Redesigning an antibody Fv against a plant lipid-transfer protein, one trial at a time

Target, a non-specific lipid-transfer protein from Papaveroideae, the poppy subfamily: MAAPPSCNTVLNDLSPCLSYLSDKDPINLSTSCCHGIKELDKVVLEKKDRVTVCECIKSVLPEIGTIDNSRVQILLTKCGTKHKFLPRISSNMNCTK

Starting binder, an antibody Fv with its heavy chain (HC) and light chain (LC) variable domains: VH: QVQLVQSGAEVKKPGASVKVSCKASGYTFTRFSTHWVRQAPGQGLEYMGWIDPDNGNTNYAQKFQGRVTMTRDTSISTVYMEVRRLRSDDTAVYYCATPGLTLSVWGQGTLVTVSS VL: DIVMTQSPSSLSASVGDRVTITCRASQNIREYLHWYQHEPGKAPKLLIYAASSLKGGVTSRFSGSGSGTDFTLTISTLQPEDFATYYCLQNYNNIFTFGGGTKVDIK

A model of the two together, with the target as the first chain:
Amino acid sequence: MAAPPSCNTVLNDLSPCLSYLSDKDPINLSTSCCHGIKELDKVVLEKKDRVTVCECIKSVLPEIGTIDNSRVQILLTKCGTKHKFLPRISSNMNCTK
Amino acid sequence: QVQLVQSGAEVKKPGASVKVSCKASGYTFTRFSTHWVRQAPGQGLEYMGWIDPDNGNTNYAQKFQGRVTMTRDTSISTVYMEVRRLRSDDTAVYYCATPGLTLSVWGQGTLVTVSS
Amino acid sequence: DIVMTQSPSSLSASVGDRVTITCRASQNIREYLHWYQHEPGKAPKLLIYAASSLKGGVTSRFSGSGSGTDFTLTISTLQPEDFATYYCLQNYNNIFTFGGGTKVDIK
């Protein structure tokens, strides 16, 4: 029975993207970021997987500070993935929606 | 307020085993792996391995294969790390840690002393 | 296994100095390189993640650079609280390896 990805895996794949998502000035979207996004796209298949990704991001939010949600929403398109598996990110977000 | 609280210091003889506990709070225990790192006196940080508390799967660094066992009890949000056939060079402070971005939250450390 | 070679193993510096520390990986680890500060009697503290990203709450005197195999941690203006041992950690493909550490001592 397939389990959702661990937060270790999710955050390892997403970590190259976090500076892009949190920087007030635009920086180049790295190839490592898009590689990680494509790897996550392969394993985020069901709602429970999206919930896991959401919870993992929520856990690191205090460490990275402010997130630019406009960049979150377009990141998946910029990296050429087919689904939106990244949520709108805030300190009080409910990952079960 | 993610917190990892470890069991107290231990003194053991060579050939014995030690089991260190790490109790987690402030996060969903089964969603995050627990990692173990040690530091022997005068030495650097040494990575030991991780456990996935959701399914119990483990990955041990090659140096520790065959001597280390990690387990968990999800009912009390606790991970255990056991080192068997202790040698004097296993004397170290043992830390549990959980990833935020990477190993971000650490326990207070557990001194294990192996002496005859 | 990926070997991390950290240099120097120790250095002496004065308050106000610029300090640089390097890690070299035995194979390409992309940007999966993180920097920690470790003071005796305390747990390690994450400073820099993903090669160059400053952890929230960490002073901007710390910066990281590099990708692939060669990585650098820089302390721009050394302060009294910065005398500690620094470690790189790689976690490429979910395999974790620390560098040997760099002890920064007061000159």

Residues are numbered sequentially along each chain shown. The binding effects described here are computational predictions, as are the structures, and nothing has been measured. Whether any of these designs really binds is unknown.

The site is mostly helical. In the starting model, HC Arg31 and HC Phe32 sit against target Cys7, and Phe32 also reaches target Ser59. HC Leu101 packs on target Val60, Glu63 and Ile64, while HC Ser104 hydrogen-bonds to Glu63. On the light chain, Tyr32 meets target Asn12 and Pro16, Tyr49 covers Leu18 and Ile64, and both Lys55 and Gly56 lie against Glu63. Each trial below changes the best design so far.

What happens with alanine in place of LC Tyr32 and arginine in place of LC Ser53? Tyr32 packs on target Asn12 and Pro16 and its side chain hydrogen-bonds to the backbone of Asn12; Ser53 only grazes target Ser19. The pair is predicted to bind worse, so the starting design stays. The model gives no reliable placement for the new residues. Alanine has no aromatic ring or hydroxyl, which may explain some of the loss, but arginine's share cannot be separated.

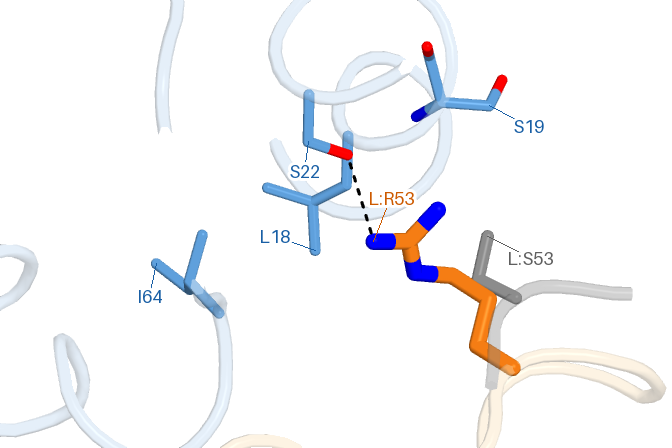
Close-up of arginine in place of LC Ser53, with the old side chain in gray, the new one in orange and target residues Leu18, Ser19, Ser22 and Ile64 in blue. Dashes in these pictures mark polar contacts in a single prediction; the description keeps to bonds found in a majority of the models.

Can the interface take aspartate in place of HC His35 together with proline in place of LC Gly56? His35 has no steady contact with the target, whereas Gly56 shares a backbone-to-backbone hydrogen bond with target Glu63. The combination is predicted to be severely damaging and is dropped. No dependable pose emerges. Proline stiffens the backbone and may disturb the bond at position 56, though the aspartate could be equally to blame.

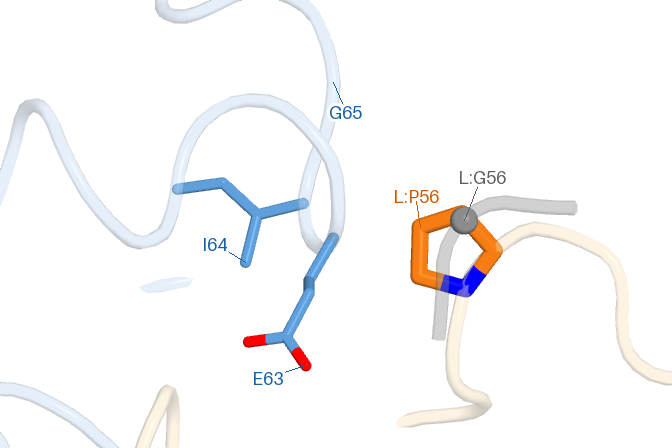
Close-up of proline in place of LC Gly56, near target residues Glu63, Ile64 and Gly65.

What if serine takes the place of LC Gly56, with proline in place of HC Phe32? Phe32 packs on target Cys7 and Ser59, and Gly56 holds its backbone bond to Glu63. Together these substitutions are predicted to be tolerated, with binding about the same, and the best design so far is kept. Ser56 preserves the backbone bond and adds packing on Glu63. Pro32 loses steady contact, and HC Arg31 loses its backbone bond to Cys7, while HC Phe29 now packs on target Glu55. Gains and losses may roughly cancel.

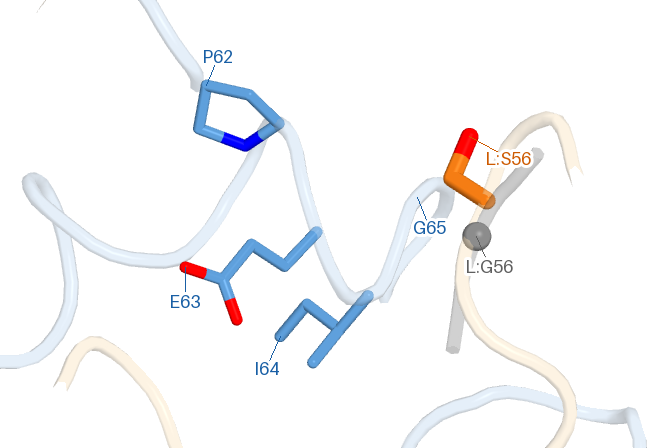
Close-up of serine in place of LC Gly56, near target residues Pro62, Glu63, Ile64 and Gly65.

How does the design respond to four substitutions at once: serine in place of HC Arg31, valine in place of HC Leu101, leucine in place of LC Arg30 and tryptophan in place of LC Tyr49? Arg31 packs on Cys7 and bonds to it backbone to backbone. Leu101 packs on Val60, Glu63 and Ile64, and its backbone hydrogen-bonds to Glu63. Arg30 lightly touches target Ser32 and His35, and Tyr49 packs on Leu18 and Ile64. The set is predicted to bind far worse and is not carried forward. With no trustworthy pose and four changes together, the cause stays open.

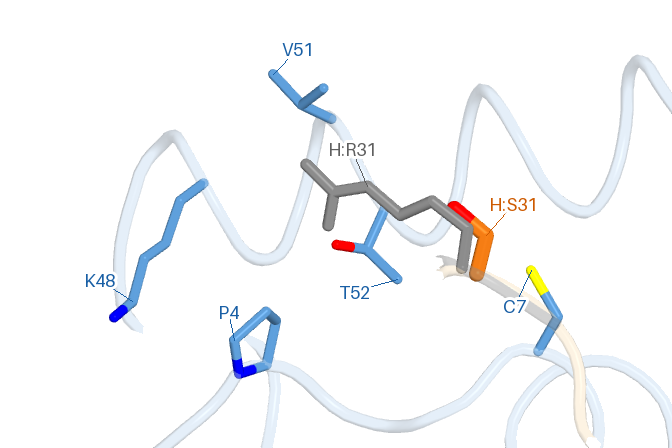
Close-up of serine in place of HC Arg31, laid onto the earlier design's pose, near target residues Pro4, Cys7, Lys48, Val51 and Thr52.

What does glutamate in place of LC Gly56 do by itself? The glycine offers only its backbone bond to target Glu63. This substitution is predicted to be advantageous, and Glu56 is carried forward. The backbone bond remains, and the new side chain packs on Glu63 and Gly65. The likely benefit is reach, since glycine has no side chain with which to cover the target.

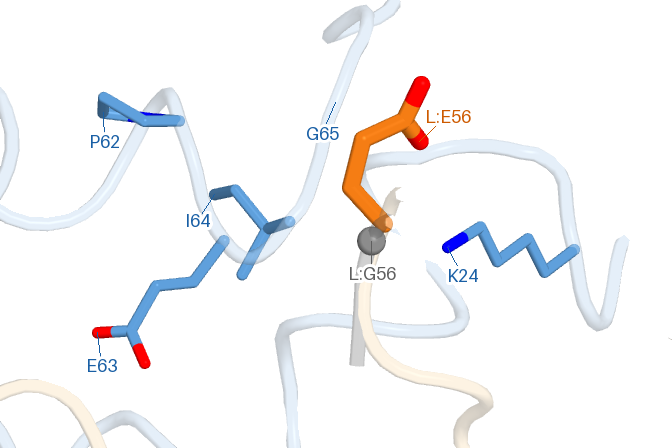
Close-up of glutamate in place of LC Gly56, near target residues Lys24, Pro62, Glu63, Ile64 and Gly65.

Is there room for glutamate in place of HC Pro99? The proline makes only slight contact with target Asn8. Alone, the substitution is predicted to be harmful, so Pro99 remains. Glu99 brushes Asn8 and Asn12 without settling on either, and HC Leu101 no longer packs on Val60. One inference is that a charged side chain without a firm partner brings little return here.

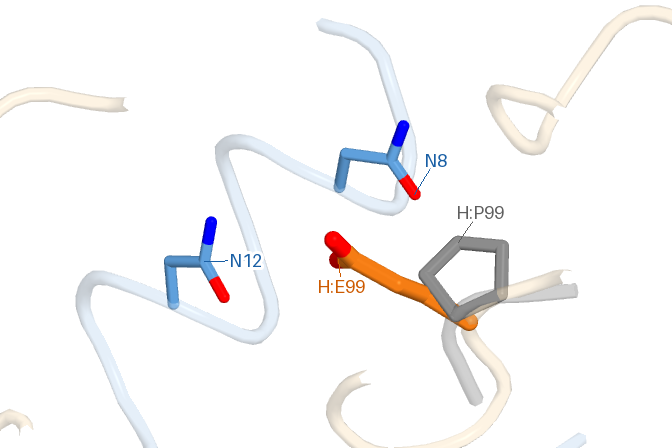
Close-up of glutamate in place of HC Pro99, near target residues Asn8 and Asn12.

Does aspartate in place of LC Ser52 change anything? The serine has no steady target contact in this design. The substitution is predicted to be harmless, with no real change in binding, and is not kept. Asp52 lies only lightly against target Ser19 and Asp25. Such faint contacts fit a neutral result.

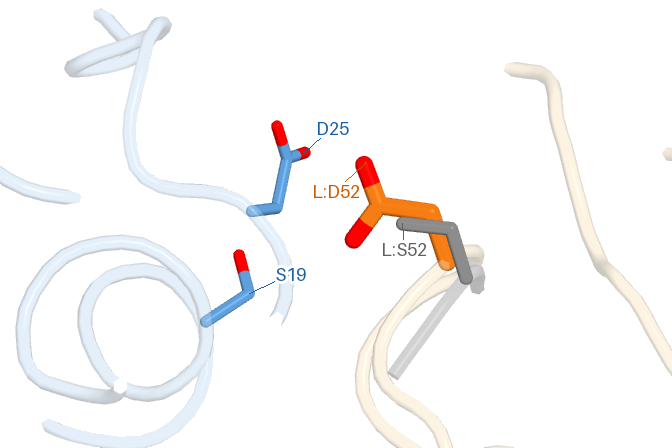
Close-up of aspartate in place of LC Ser52, near target residues Ser19 and Asp25.

What if glutamate in place of HC Pro99 is paired with tyrosine in place of LC Lys55? Pro99 still only skims Asn8, while Lys55 packs on target Glu63. The pair is predicted to bind far worse, and neither substitution is carried forward. The model finds no convincing pose. Losing lysine's positive charge beside an acidic residue might matter, but this trial cannot isolate it.

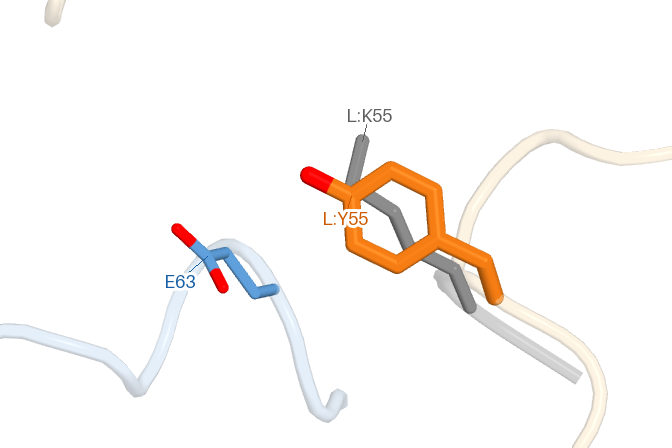
Close-up of tyrosine in place of LC Lys55, near target residue Glu63.

Does the exact shape of a greasy side chain matter at LC position 54, where isoleucine is tried in place of Leu54? The leucine has only a passing contact with target Lys24. The substitution is predicted to be tolerated, leaving binding about level, and Leu54 stays. Ile54 has no steady contact, though neighboring LC Ser53 gains a hydrogen bond to target Ser19. The two side chains are alike in size and polarity, which probably explains the small effect.

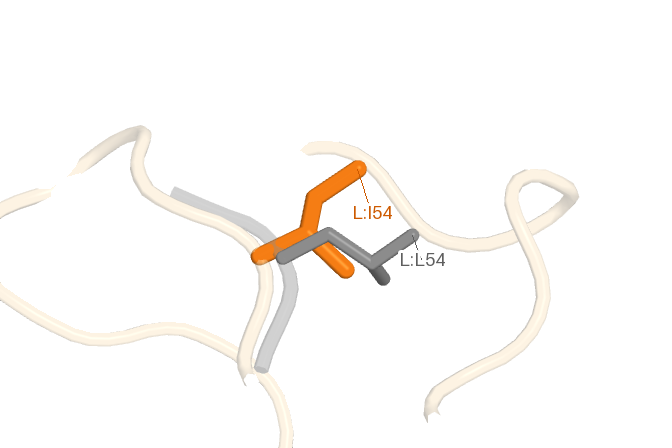
Close-up of isoleucine in place of LC Leu54, with no target residue close enough to be drawn.

How much depends on the aromatic ring at HC position 32, if valine stands in place of Phe32? The phenylalanine packs on target Cys7 and Ser59. The substitution is predicted to be damaging, and Phe32 is retained. Val32 just reaches Cys7, and HC Arg31 loses both its packing on Cys7 and its backbone bond there; LC Asn94 gains packing on target Asn12. Valine's smaller size may contribute, but proline also lost contact here without a predicted penalty when paired with LC Ser56, so contact loss is not the whole explanation.

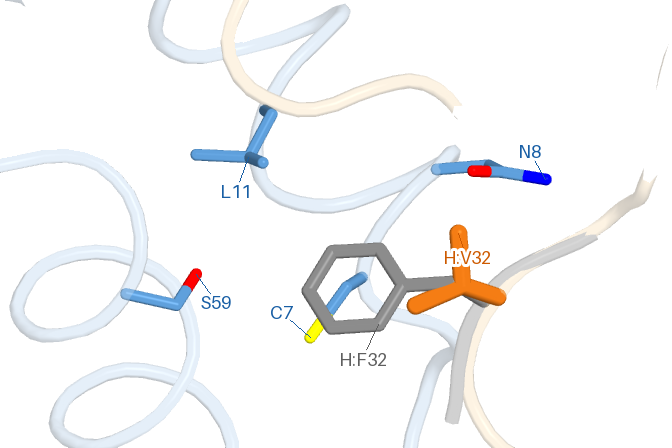
Close-up of valine in place of HC Phe32, near target residues Cys7, Asn8, Leu11 and Ser59.

What follows from histidine in place of HC Arg31, leucine in place of HC Phe32, arginine in place of LC Glu31 and valine in place of LC Leu54? Arg31 packs on Cys7 and Glu55 and keeps its backbone bond to Cys7; Phe32 packs on Cys7 and Ser59. LC Glu31 hydrogen-bonds to target Ser30, and Leu54 barely meets Lys24. This group is predicted to be strongly harmful, and the best design so far is unchanged. No sound pose is available, so the contacts cannot show which substitution matters most.

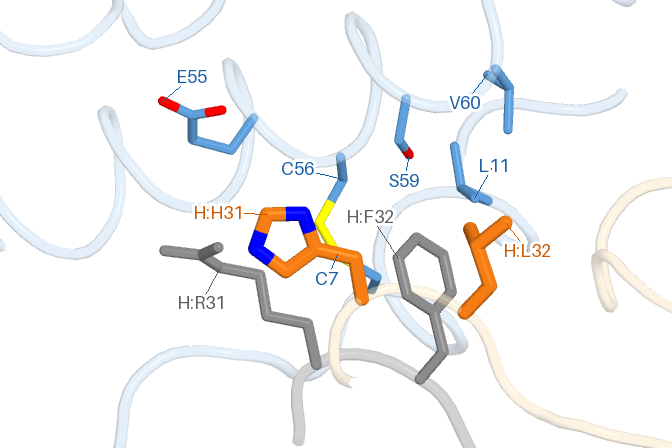
Close-up of histidine in place of HC Arg31 and leucine in place of HC Phe32, near target residues Cys7, Leu11, Glu55, Cys56, Ser59 and Val60.

What if glutamate in place of HC Pro99 comes with arginine in place of HC Gly100? Pro99 skims Asn8, and Gly100 lightly touches Leu11, Val60 and Glu63. The pair is predicted to bind far better, and both residues are carried forward. Arg100 forms a salt bridge with Glu63, packs on Glu63 and Val60, and hydrogen-bonds through its side chain to the backbone of Ser59. Glu99 now packs on Asn8, with a backbone bond to it. Several older contacts disappear, including HC Leu101 on Val60. Because Glu99 alone was predicted to be harmful, the gain depends on adding Arg100, probably through its charge pairing with Glu63.

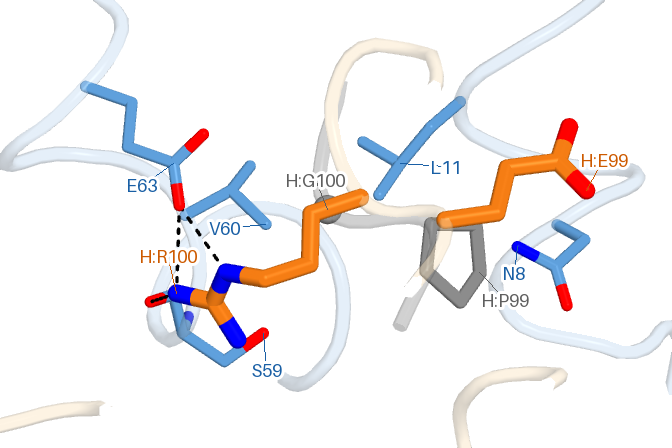
Close-up of arginine in place of HC Gly100 and glutamate in place of HC Pro99, near target residues Asn8, Leu11, Ser59, Val60 and Glu63.

Can tyrosine in place of HC Ser33 work alongside glutamine in place of LC Glu31? Ser33 hydrogen-bonds to target Asn8 through both its backbone and its side chain, while LC Glu31 lightly touches Pro16 and Ser32. The pair is predicted to be badly damaging and is set aside. Tyr33 packs on Asn8 but loses both bonds, and HC Glu99 loses its backbone bond to Asn8. Gln31 actually gains contacts, packing on Pro16 and Ser32 and bonding to Ser30. Tyrosine's bulk may be the problem, though the pairing prevents certainty.

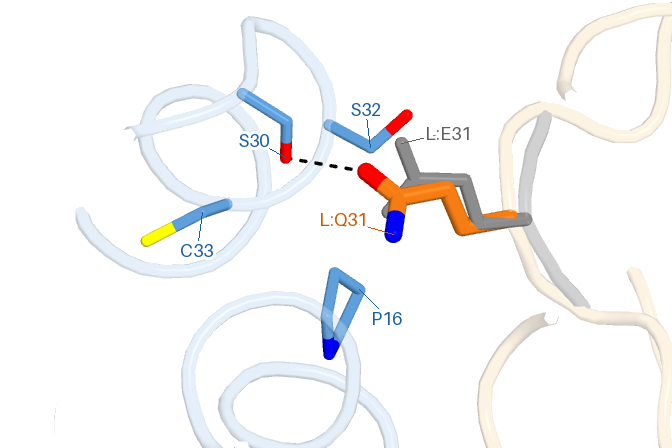
Close-up of glutamine in place of LC Glu31, near target residues Pro16, Ser30, Ser32 and Cys33.

Does aspartate in place of LC Ser52 behave differently now that the heavy chain has changed? Here Ser52 hydrogen-bonds to target Ser19. The substitution is again predicted to be harmless, with binding about the same, and Ser52 stays for now. Asp52 keeps only a light touch on Ser19, and HC Arg31 no longer packs on Glu55. The contacts alone would suggest a small loss, so they do not fully explain the level result.

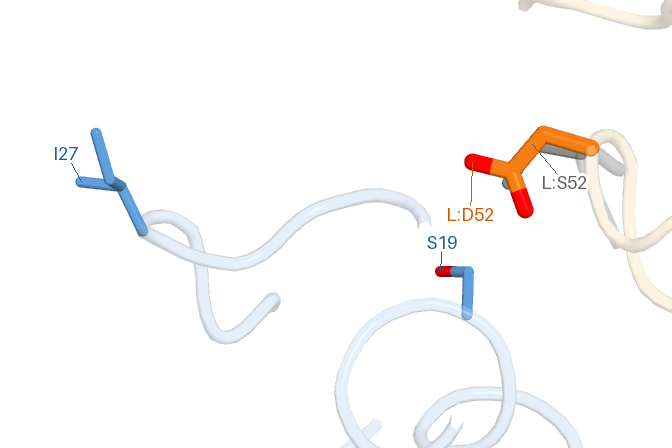
Close-up of aspartate in place of LC Ser52, near target residues Ser19 and Ile27.

What happens when asparagine in place of HC Ser33 joins three light-chain substitutions: alanine in place of Glu31, aspartate in place of Ser52 and tyrosine in place of Lys55? Ser33 bonds to Asn8, Glu31 grazes Pro16 and Ser32, Ser52 bonds to Ser19, and Lys55 packs on Glu63. The set is predicted to bind better, and all four are carried forward. Asn33 keeps the backbone bond to Asn8 and packs on it; Ala31 packs on Pro16; Asp52 bonds to Ser19 and packs on Ile27; Tyr55 packs on and hydrogen-bonds to Glu63. LC Tyr32 and LC Glu56 each lose a hydrogen bond. The broader contact may help, but no single substitution can claim the gain.

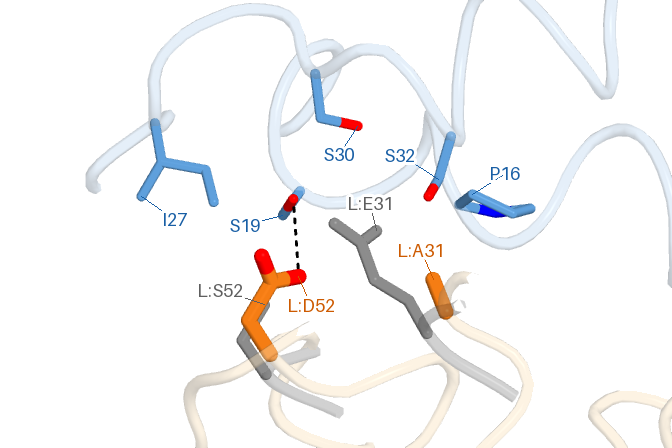
Close-up of alanine in place of LC Glu31 and aspartate in place of LC Ser52, near target residues Pro16, Ser19, Ile27, Ser30 and Ser32.

How does this interface take leucine in place of HC Phe32, proline in place of HC Leu101, tryptophan in place of LC Tyr32 and isoleucine in place of LC Glu56? Phe32 packs on Cys7, Leu11, Ser59 and Val60, and Leu101 on Val60, Glu63 and Ile64. LC Tyr32 packs on Asn12 and Pro16, while Glu56 packs on Glu63 and forms a salt bridge with Lys24. The group is predicted to bind far worse, and none of it is kept. No credible pose results. Isoleucine has no charge with which to pair with Lys24, which may be one cost among several.

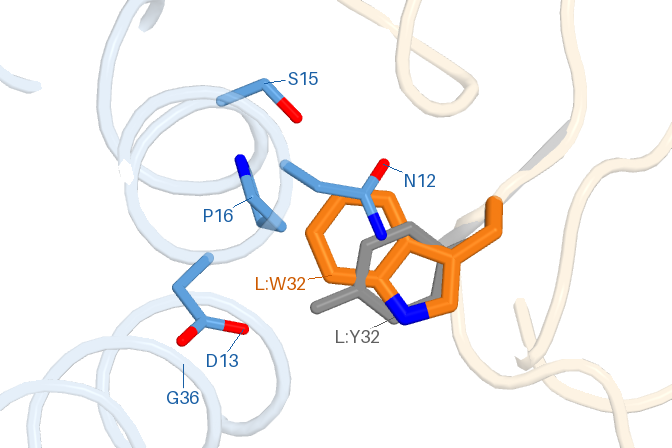
Close-up of tryptophan in place of LC Tyr32, laid onto the earlier design's pose, near target residues Asn12, Asp13, Ser15, Pro16 and Gly36.

Would tryptophan in place of HC Ser104 give more useful surface? The serine is small and hydrogen-bonds to target Glu63. This single substitution is predicted to be very harmful, and Ser104 is retained. The model offers no pose worth trusting. Tryptophan is far bulkier than serine, so crowding is a reasonable inference.

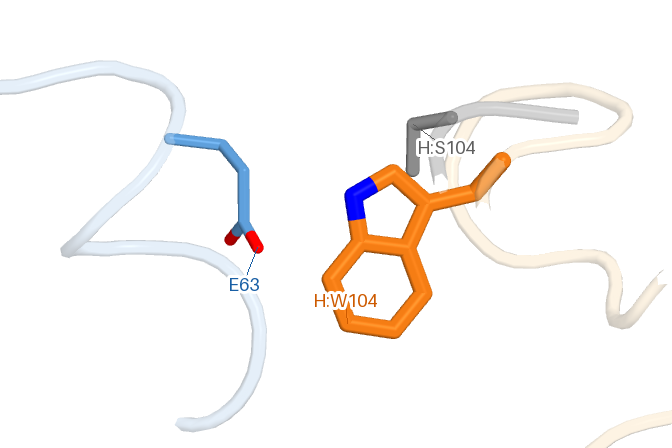
Close-up of tryptophan in place of HC Ser104, near target residue Glu63.

The overall best is therefore the design with HC Asn33, Glu99 and Arg100 and LC Ala31, Asp52, Tyr55 and Glu56. It is predicted to bind far better than the start.

Final binder, HC and LC: VH: QVQLVQSGAEVKKPGASVKVSCKASGYTFTRFNTHWVRQAPGQGLEYMGWIDPDNGNTNYAQKFQGRVTMTRDTSISTVYMEVRRLRSDDTAVYYCATERLTLSVWGQGTLVTVSS VL: DIVMTQSPSSLSASVGDRVTITCRASQNIRAYLHWYQHEPGKAPKLLIYAADSLYEGVTSRFSGSGSGTDFTLTISTLQPEDFATYYCLQNYNNIFTFGGGTKVDIK

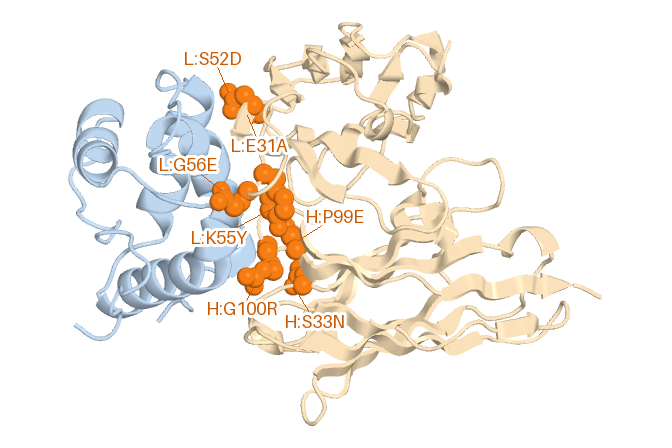
The whole final complex, with the target in pale blue, the binder in pale orange and the side chains that differ from the start as orange spheres.

What does this target want from a binder? Above all, the predictions favor a good answer to its acidic Glu63. HC Arg100 supplies positive charge, while HC Ser104 and LC Tyr55 supply hydrogen bonds. Position 104 seems to need a small polar residue, and tryptophan there is best avoided. Tyr55 appears in one failed combination and one successful one, so its value may depend on its neighbors.

Around target Asn8, the final model favors compact, polar HC Asn33 beside HC Glu99. Tyrosine at position 33 is a poor prospect, though it was tried only in a pair. Glu99 is worth choosing with Arg100, not alone.

The less polar patch near Cys7, Leu11, Ser59 and Val60 is covered by HC Phe32 and HC Leu101. Valine at 32 is predicted to be worse, and leucine appears only in failed groups, but proline was tolerated in one pair. Leu101 is a sensible residue to keep, although its replacements were never tested alone.

On the light chain, Tyr32 covers Asn12 and Pro16, and Tyr49 covers Ser15 and Leu18. Keeping both is the cautious choice, since their replacements failed only in company. Glu56 has the clearest support: it is predicted to help by itself, and in the final model it pairs with Lys24. Serine there was tolerated in a pair, while proline and isoleucine belong to failed combinations. Asp52 is neutral alone, and small Ala31 fits beside Pro16 in the final model, with its separate contribution unknown.

The broad lesson is to match charge at Glu63 and Lys24, keep side chains compact near Asn8 and at HC position 104, and judge neighboring substitutions together.